# Fitting a minibinder to a Bacillaceae toxin

The site on this target, a Bacillaceae toxin or possibly one domain of it, posed a mixed chemical problem. Its strands and loops placed hydrophobic side chains beside charged groups and exposed backbone. A binder had to cover nonpolar surface without stripping water from polar groups and leaving them unpartnered.

The target sequence: MASKEQVESKLAIIKSCISRGSDYFTFLSNRPDNRQTLHDLGFKLWDAKQIILQLDVSDYYEGPEPNESPNVPAAFANSEMWMFGKEVEGLVTFEVYIKFSFIETAEGPVTCCVSFHKAKEKIVYPFK

The starting binder, a helical design of 63 residues: SEEEAREIAKEMYSEVLKLLNERAAQGIKAPAKLKRIFLLLADFLEDDEEVVLDLFDGDDDDR

Backbone model:
């Protein structure tokens, strides 16, 4: 479980990556759960980015966690996973599970929003 | 056609993966753009039965 300061640092990196442009921030919009959630909310990618830019320490759920995916390429083997939740209002309102991977590159860490989907269980927020 | 586009994406996926693996074997970090290209290809192909890729699904992604 991370400290508040660690969460703040990671959120700053995520938001910096969004600001630096598409080479530094990736959103996996074709994953079925992500696509369904964007559709249900009536969200384009821009809308999801605005939610991400609003995240703070109180939205933190869990991480860092190692990437334990069974077929991960060596280039992604050391990525860290960080998880958040937030009640999001669009065409409907529900709690969204938000998961990021921090990925090492020659230009430093970049971030990928791996999950942005309706929460399947109530999320617990350690710093709320 | 849609099938032709997916076959091209599979070929590109394989080539980019090879490049990423070659750099990793040499201890050289890949550029952000190359890793992003791979992620986008994987995302495009995620629902393809012939390509199963689980880059970021850990054991708690079912929240």
């Amino acid at each position: 479980m991370a400290s508040k300061e660690q969460v703040e640092s990671k959120l700053a990196i995520i938001k910096s990556c969004i600001s630096r442009g598409s080479d530094y921030f990736t959103f996996l919009s074709n994953r079925p759960d992500n696509r369904q959630t964007l559709h249900d909310l009536g969200f384009k990618l821009w809308d999801a980015k605005q939610i991400i830019l609003q995240l703070d320490v109180s939205d933190y759920y869990e991480g860092p966690e190692p990437n334990e995916s069974p077929n991960v390429p060596a280039a992604f083997a050391n990525s860290e996973m960080w998880m958040f939740g937030k009640e999001v209002e669009g065409l409907v309102t529900f709690e969204v599970y938000i998961k990021f991977s921090f990925i090492e590159t020659a230009e430093g860490p970049v971030t990928c929003c791996v999950s942005f989907h309706k929460a399947k269980e109530k999320i617990v927020y350690p710093f709320k | 056609s849609e099938e032709e586009a997916r076959e091209i994406a599979k070929e590109m996926y394989s080539e980019v993966l090879k490049l990423l693996n070659e750099r990793a074997a040499q201890g050289i970090k890949a550029p952000a753009k190359l890793k992003r290209i791979f992620l986008l290809l994987a995302d495009f192909l995620e629902d393809d039965e012939e390509v199963v890729l689980d880059l970021f699904d850990g054991d708690d992604d079912d929240r």

All structures and outcomes here were computed predictions, and none was confirmed by experiment. Each variant was made from the best design so far, the incumbent, and compared with it. Replacements were carried forward only where stated.

## Glutamate in place of Asp57

The binder's Asp57, in its tail loop, hydrogen-bonded through its backbone to target Ser69. Lengthening it to glutamate left the modelled interaction about as strong as before. Glu57 kept that bond and formed a salt bridge with target Arg31, whose benefit may have been offset by the cost of dehydrating the charges.

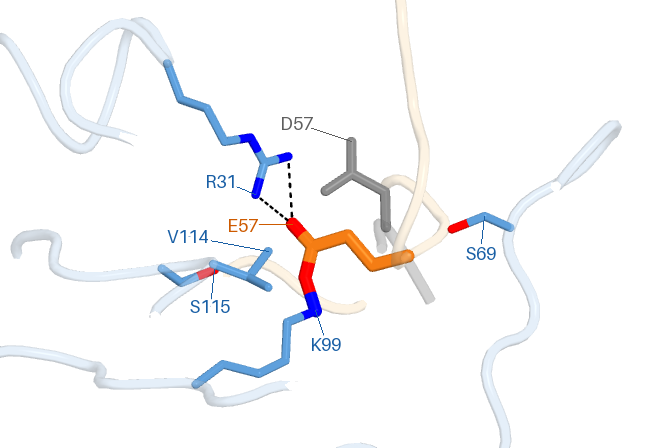
Glutamate in place of Asp57 near target Arg31 and Ser69, with the old side chain gray, the new one orange and target residues blue. Here and below, any dashes link polar atoms that lie close in one sampled model; the text counts only contacts that most of the models share.

## Serine in place of Ala32, proline in place of Phe56

Ala32, on the binder's second helix, touched target Tyr24, Thr105 and Glu107. Phe56, on the third, lay against target Leu28, Met81, Ser101, Ile103 and Val114, its backbone bonded to Ser69. Introducing serine and proline was expected to reduce affinity, and no reliable binding geometry emerged. Proline removed both an aromatic ring and a backbone NH, a plausible cause, though its effect was not separated from serine's.

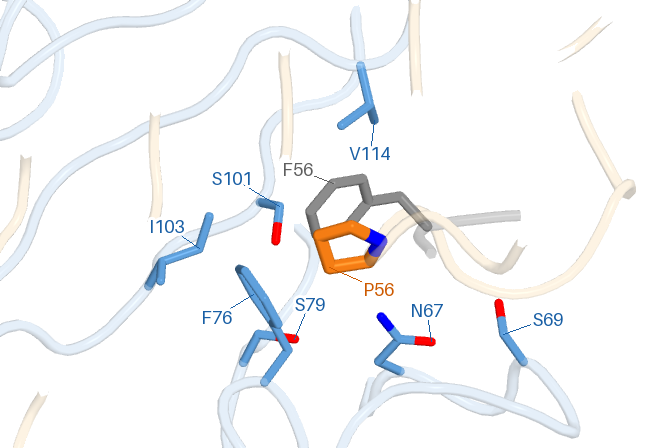
Proline in place of Phe56, with target Ser69, Ser101, Ile103 and Val114.

## Glutamine in place of Leu20

On the binder's first helix, Leu20 rested against target Ala75 and Phe76. With glutamine there, the modelled interaction got weaker. Gln20 reached only Phe76, and binder Leu39 lost contact with that ring. A polar amide probably covered this hydrophobic stretch of loop less well.

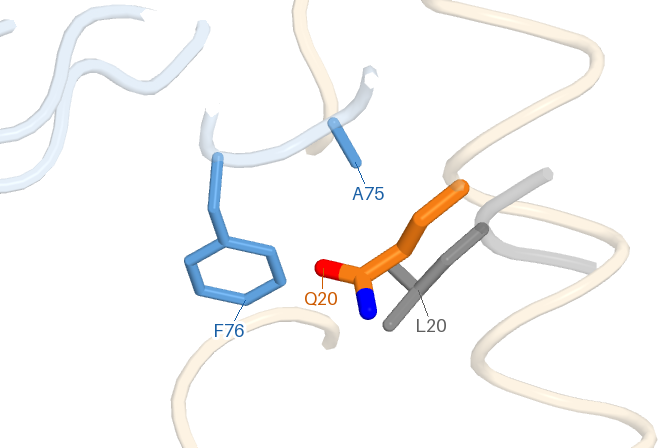
Glutamine in place of Leu20, beside target Ala75 and Phe76.

## Glutamate in place of Lys35

This replacement reversed the charge of Lys35, a second-helix residue that touched target Ala75, Phe76 and Ile103 and bonded to the backbones of Ala75 and Glu104. Predicted affinity hardly moved. Glu35 lay against target Ile103 and Thr105, while binder Asn21 gained hydrogen bonds to the target backbone at Ala74 and Ala75, perhaps compensating for those lost.

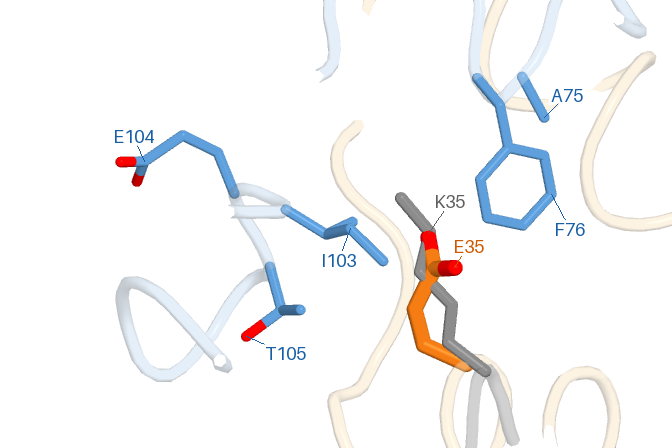
Glutamate in place of Lys35, with target Ala75, Ile103, Glu104 and Thr105.

## Lysine in place of Leu17, glutamate in place of Leu39

Two binder leucines became charged: Leu17, which met target Pro73 from the first helix, and Leu39, which met Thr26, Phe76 and Cys112 from the second. The modelled interaction got far weaker, and the binder could not be placed with confidence. Burying charge against largely nonpolar surface was probably costly, but either replacement could have been responsible.

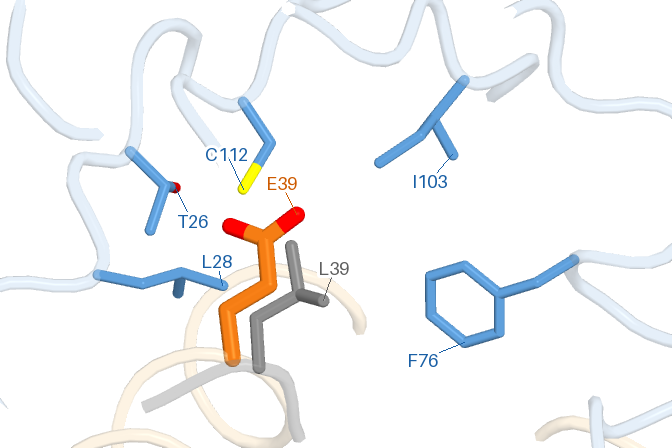
Glutamate in place of Leu39, overlaid on the incumbent's pose near target Thr26, Phe76 and Cys112.

## Glutamate in place of Asp60

Asp60, in the binder's tail, only grazed target Tyr97 and Lys99. Glutamate made no appreciable difference to expected affinity. It brushed target Lys120 instead, and although binder Phe56 and Asp57 gained contacts, both acids at position 60 seemed too peripheral to matter.

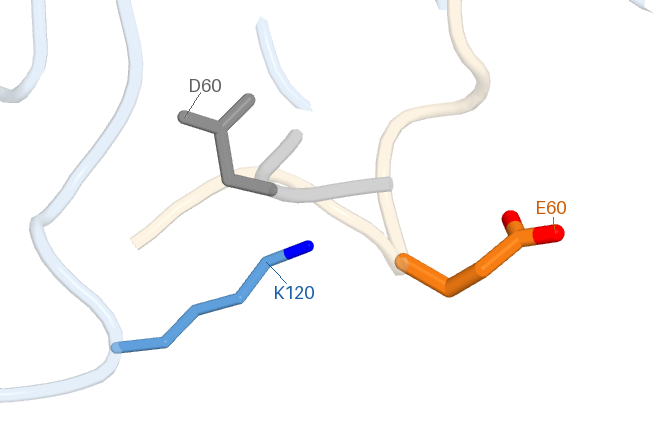
Glutamate in place of Asp60 near target Lys120, with the old binder overlaid on the new pose.

## Tyrosines in place of Leu39 and Asp43

Both tyrosines went into the binder's second helix, where Leu39 touched target Thr26, Phe76 and Cys112, and Asp43 lay against Leu28 and Asn30 while bonding to the backbones of Ser29 and Asn30. Predicted affinity fell sharply. No dependable pose remained to inspect, but the bulky rings may have crowded a close-fitting surface.

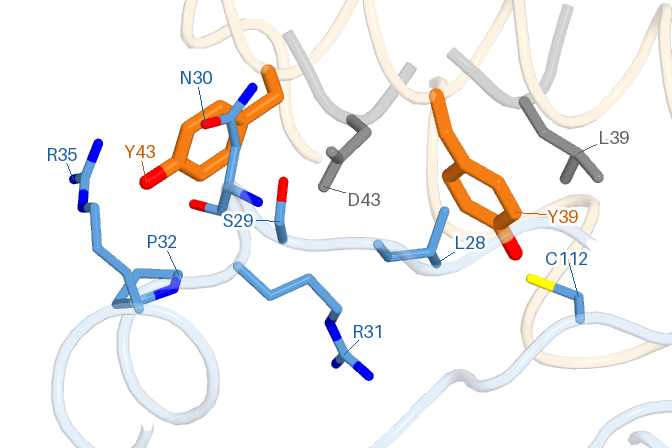
Tyrosines in place of Leu39 and Asp43, overlaid on the incumbent's pose near target Leu28, Ser29, Asn30 and Cys112.

## Isoleucine in place of Leu40

The binder's Leu40, also on the second helix, made glancing contact with target Thr26. Its isomer gave a modelled interaction of similar strength. Ile40 had no persistent target contact, suggesting that leucine's exact shape contributed little here.

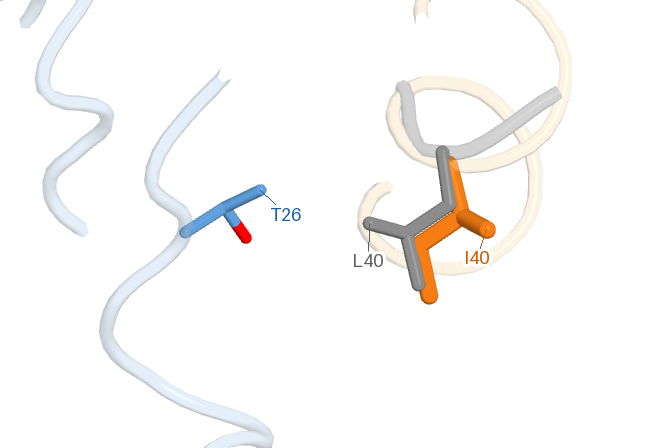
Isoleucine in place of Leu40, near target Thr26.

## Tyrosine in place of Phe38

This variant added a hydroxyl to Phe38, a second-helix residue resting on target Phe76. Expected affinity was essentially unchanged. Tyr38 kept that contact and also reached target Pro73, while binder Ala32 lost target Tyr24. Either aromatic ring apparently served.

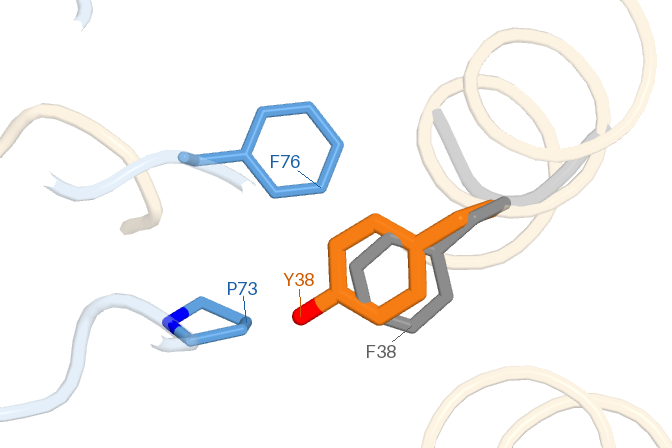
Tyrosine in place of Phe38, with target Pro73 and Phe76.

## Threonine in place of Asp54, glutamine in place of Asp57

Asp54, on the binder's third helix, leaned on target Ser69, and both it and Asp57 bonded to that serine through their backbones. With threonine and glutamine, the modelled interaction held level. Thr54 retained its backbone bond, whereas Gln57 had no lasting contact. Neither negative charge appeared essential.

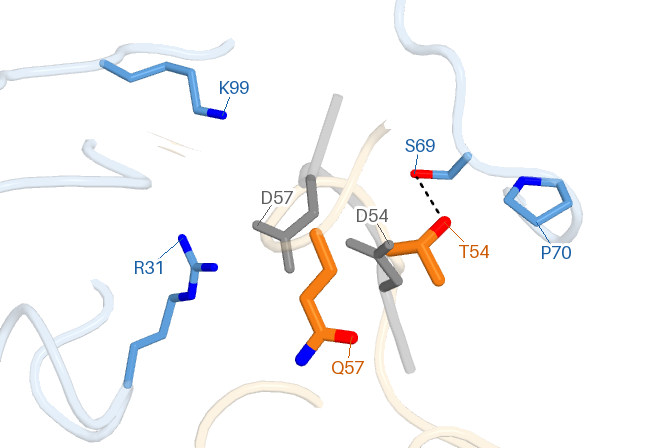
Threonine in place of Asp54 and glutamine in place of Asp57, with target Arg31, Ser69, Pro70 and Lys99.

## Valine in place of Asp59

The binder's tail residue Asp59 had no consistent partner on the target. Valine was expected neither to enhance nor to reduce affinity. It found no partner either, so its hydrophobic surface presumably went unused.

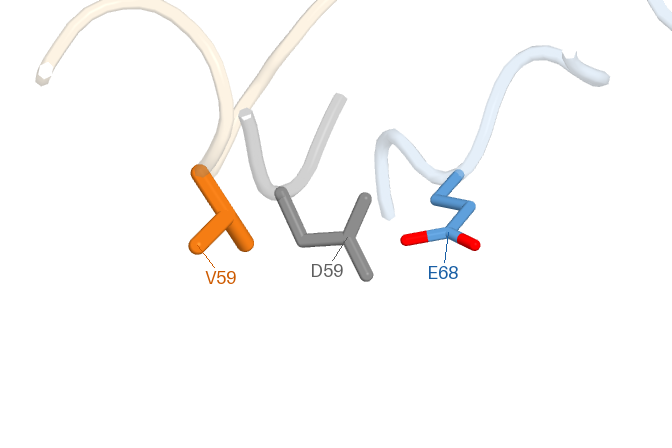
Valine in place of Asp59, with target Glu68.

## Glutamate in place of Arg36, tryptophan in place of Asp43

On the binder's second helix, Arg36 touched target Ser22 and Asp23 and bonded to the Ser22 backbone, while Asp43 engaged the target loop from Leu28 to Asn30. Together, the replacements made the modelled interaction much weaker and left the pose uncertain. Glutamate may have repelled Asp23, and tryptophan could not accept hydrogen bonds as aspartate could, but neither explanation was tested alone.

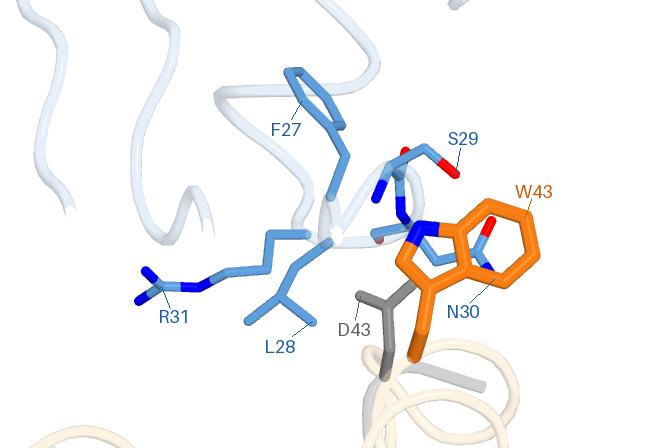
Tryptophan in place of Asp43, overlaid on the incumbent's pose near target Leu28, Ser29 and Asn30.

## Asparagine in place of Asp54

The binder's Asp54, which touched target Ser69 and bonded to it through the backbone, became its neutral amide. The modelled interaction got stronger, and this variant became the incumbent. Asn54 lay against target Asn71, and binder Asn21 gained bonds to the target backbone at Ala74 and Ala75. Charge removal alone seemed an incomplete explanation, since the variant containing Thr54 had brought no gain. Asparagine's shape may have suited the target loop better.

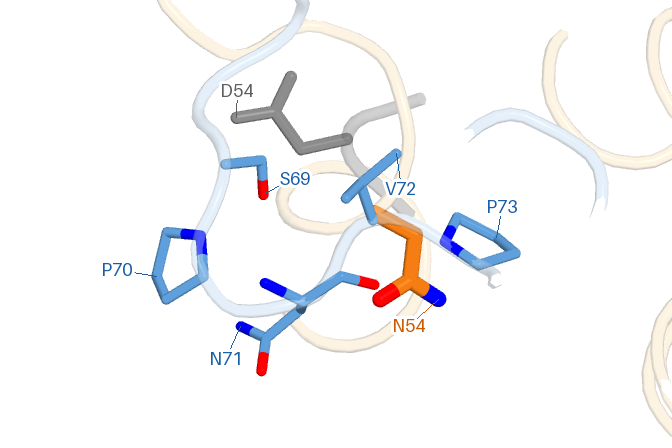
Asparagine in place of Asp54, beside the target loop from Ser69 to Pro73.

## Lysine in place of Leu40

With Asn54 retained, lysine went into binder position 40, where leucine had skimmed target Thr26. The replacement was expected to reduce affinity. Lys40 made equally little contact, but binder Arg36 lost hydrogen bonds to target Thr26 and the Phe25 backbone, and took over from binder Lys33 in a salt bridge with target Asp23. Since isoleucine had been tolerated, the added charge may have acted by disturbing its neighbours.

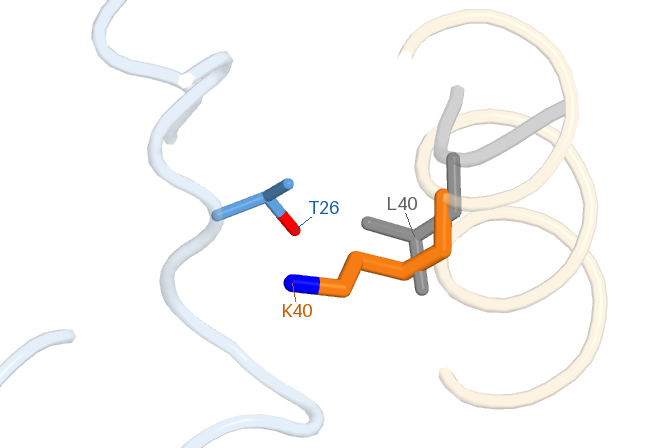
Lysine in place of Leu40, near target Thr26.

## Glycine in place of Ala24, serine in place of Gly58

Ala24, on the binder's first helix, touched target Ala74, whereas Gly58 in the tail had no regular partner. Replacing both weakened the modelled interaction. Neither new residue held a target contact, and binder Asn21 lost its bond to target Ala75. Glycine might have loosened the helix, or serine restricted the tail.

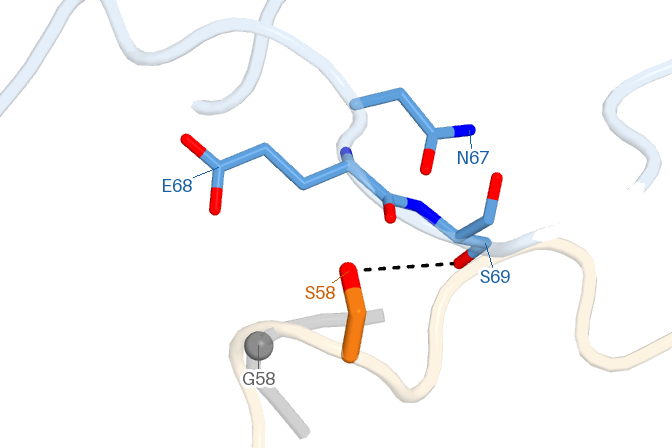
Serine in place of Gly58, with target Asn67, Glu68 and Ser69.

## Valine in place of Ala32, lysine in place of Leu40

This variant enlarged binder Ala32, which met target Tyr24, Thr105 and Glu107, and again replaced Leu40 at the edge of target Thr26. A large loss of affinity was predicted. Val32 touched more of the target, including Asp23 and Val110, while binder Arg36 again lost its bonds to Phe25 and Thr26. Lysine alone had cost less, so valine probably added to the damage, perhaps through crowding despite its extra contacts.

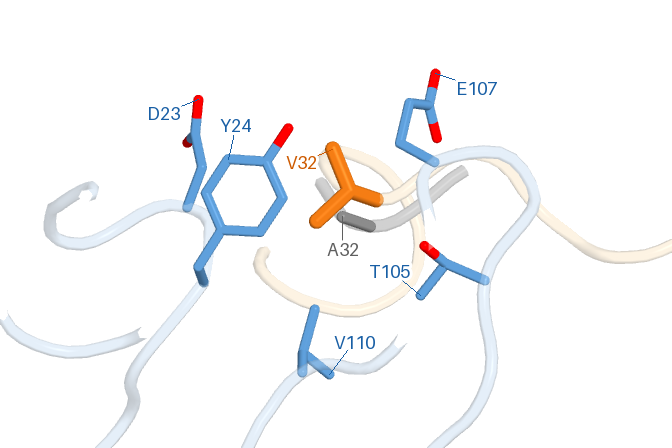
Valine in place of Ala32, with target Asp23, Tyr24, Thr105, Glu107 and Val110.

## Valine in place of Lys35, glycine in place of Asp57

In the incumbent, Lys35 touched target Phe76 and Ile103 and bonded to the Ala75 and Glu104 backbones. Binder Asp57 lay against target Glu68 and Ser69, bonding to the latter's backbone. The pair of replacements was expected to enhance affinity, and both were carried forward.

Val35 rested on target Ile103 and Thr105, and Gly57 lightly touched Asn67 and Met81. Binder Asp62 gained contact with target Tyr97 and a hydrogen bond to His117. Valine may have suited the nonpolar surface of Ile103, and glycine may have let the tail settle differently, but their contributions could not be separated.

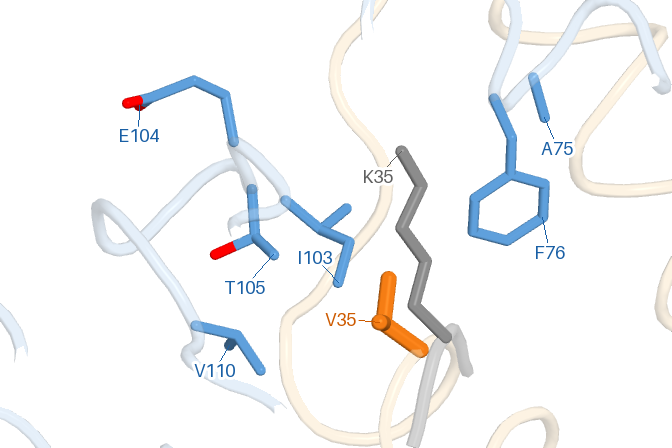
Valine in place of Lys35, with target Phe76, Ile103, Glu104 and Thr105.

## Alanine in place of Glu46

Glu46, on the binder's second helix, lay across target Asn30, Arg31 and Pro32. When it was trimmed to alanine, the modelled interaction got far stronger, and the replacement was kept. Ala46 touched only Arg31. That target arginine gained a salt bridge with binder Glu49, while the backbone of binder Asp43 bonded to target Asn30, and binder Phe56 reached target Phe76. A small, helix-favouring residue probably let its neighbours seat better, even though some contacts elsewhere were lost.

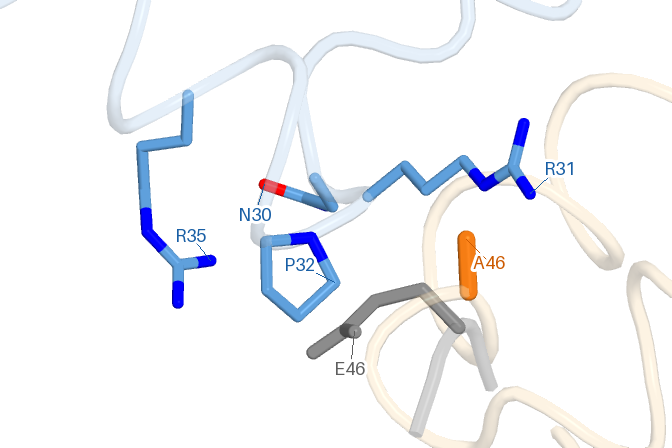
Alanine in place of Glu46, with target Asn30, Arg31 and Pro32.

## The resulting design

The last variant was the best overall, with predicted binding far stronger than at the start. It carried valine in place of Lys35, alanine in place of Glu46, asparagine in place of Asp54 and glycine in place of Asp57.

Its sequence: SEEEAREIAKEMYSEVLKLLNERAAQGIKAPAKLVRIFLLLADFLADDEEVVLNLFGGDDDDR

Its interface was predicted with confidence. Binder Asp59, initially without a partner, now formed salt bridges with target Arg31 and Lys99, so its earlier tolerance of valine might no longer hold.

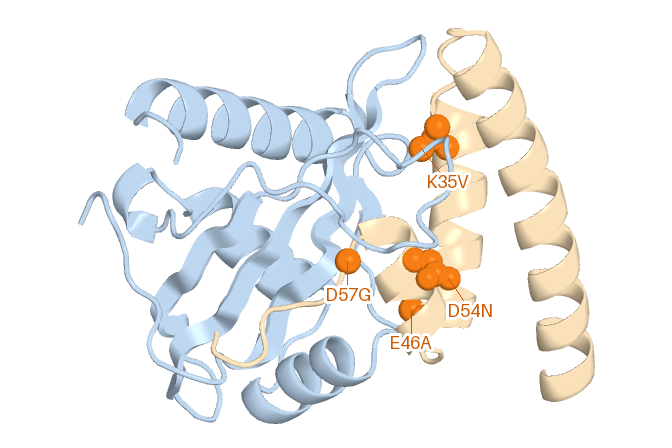
The whole final complex, with the target pale blue, the binder pale orange and side chains that differ from the start as orange spheres.

## What this target wanted from a binder

The predictions favored a hydrophobic centre: binder Phe56 against target Leu28, Phe76, Met81 and Val114, leucines at binder positions 17, 20 and 39, and an aromatic ring at 38. Around it, binder Asn21, Arg36 and Asp43 supplied hydrogen bonds to the target backbone. Support for several of these positions came only from contacts or paired replacements.

The predictions also favored alanine at binder position 46, which gave the largest gain, asparagine at 54, and valine at 35 together with glycine at 57. They disfavored glutamine at 20, lysine at 40 and probably valine at 32. Charges at 17 and 39, bulky rings at 39 and 43, glutamate at 36, proline at 56 and glycine at 24 all occurred in paired variants with weaker modelled binding. Overall, the favored binder kept its hydrophobic centre uncharged and used small side chains at positions 32 and 46, where its second helix met the target's loops.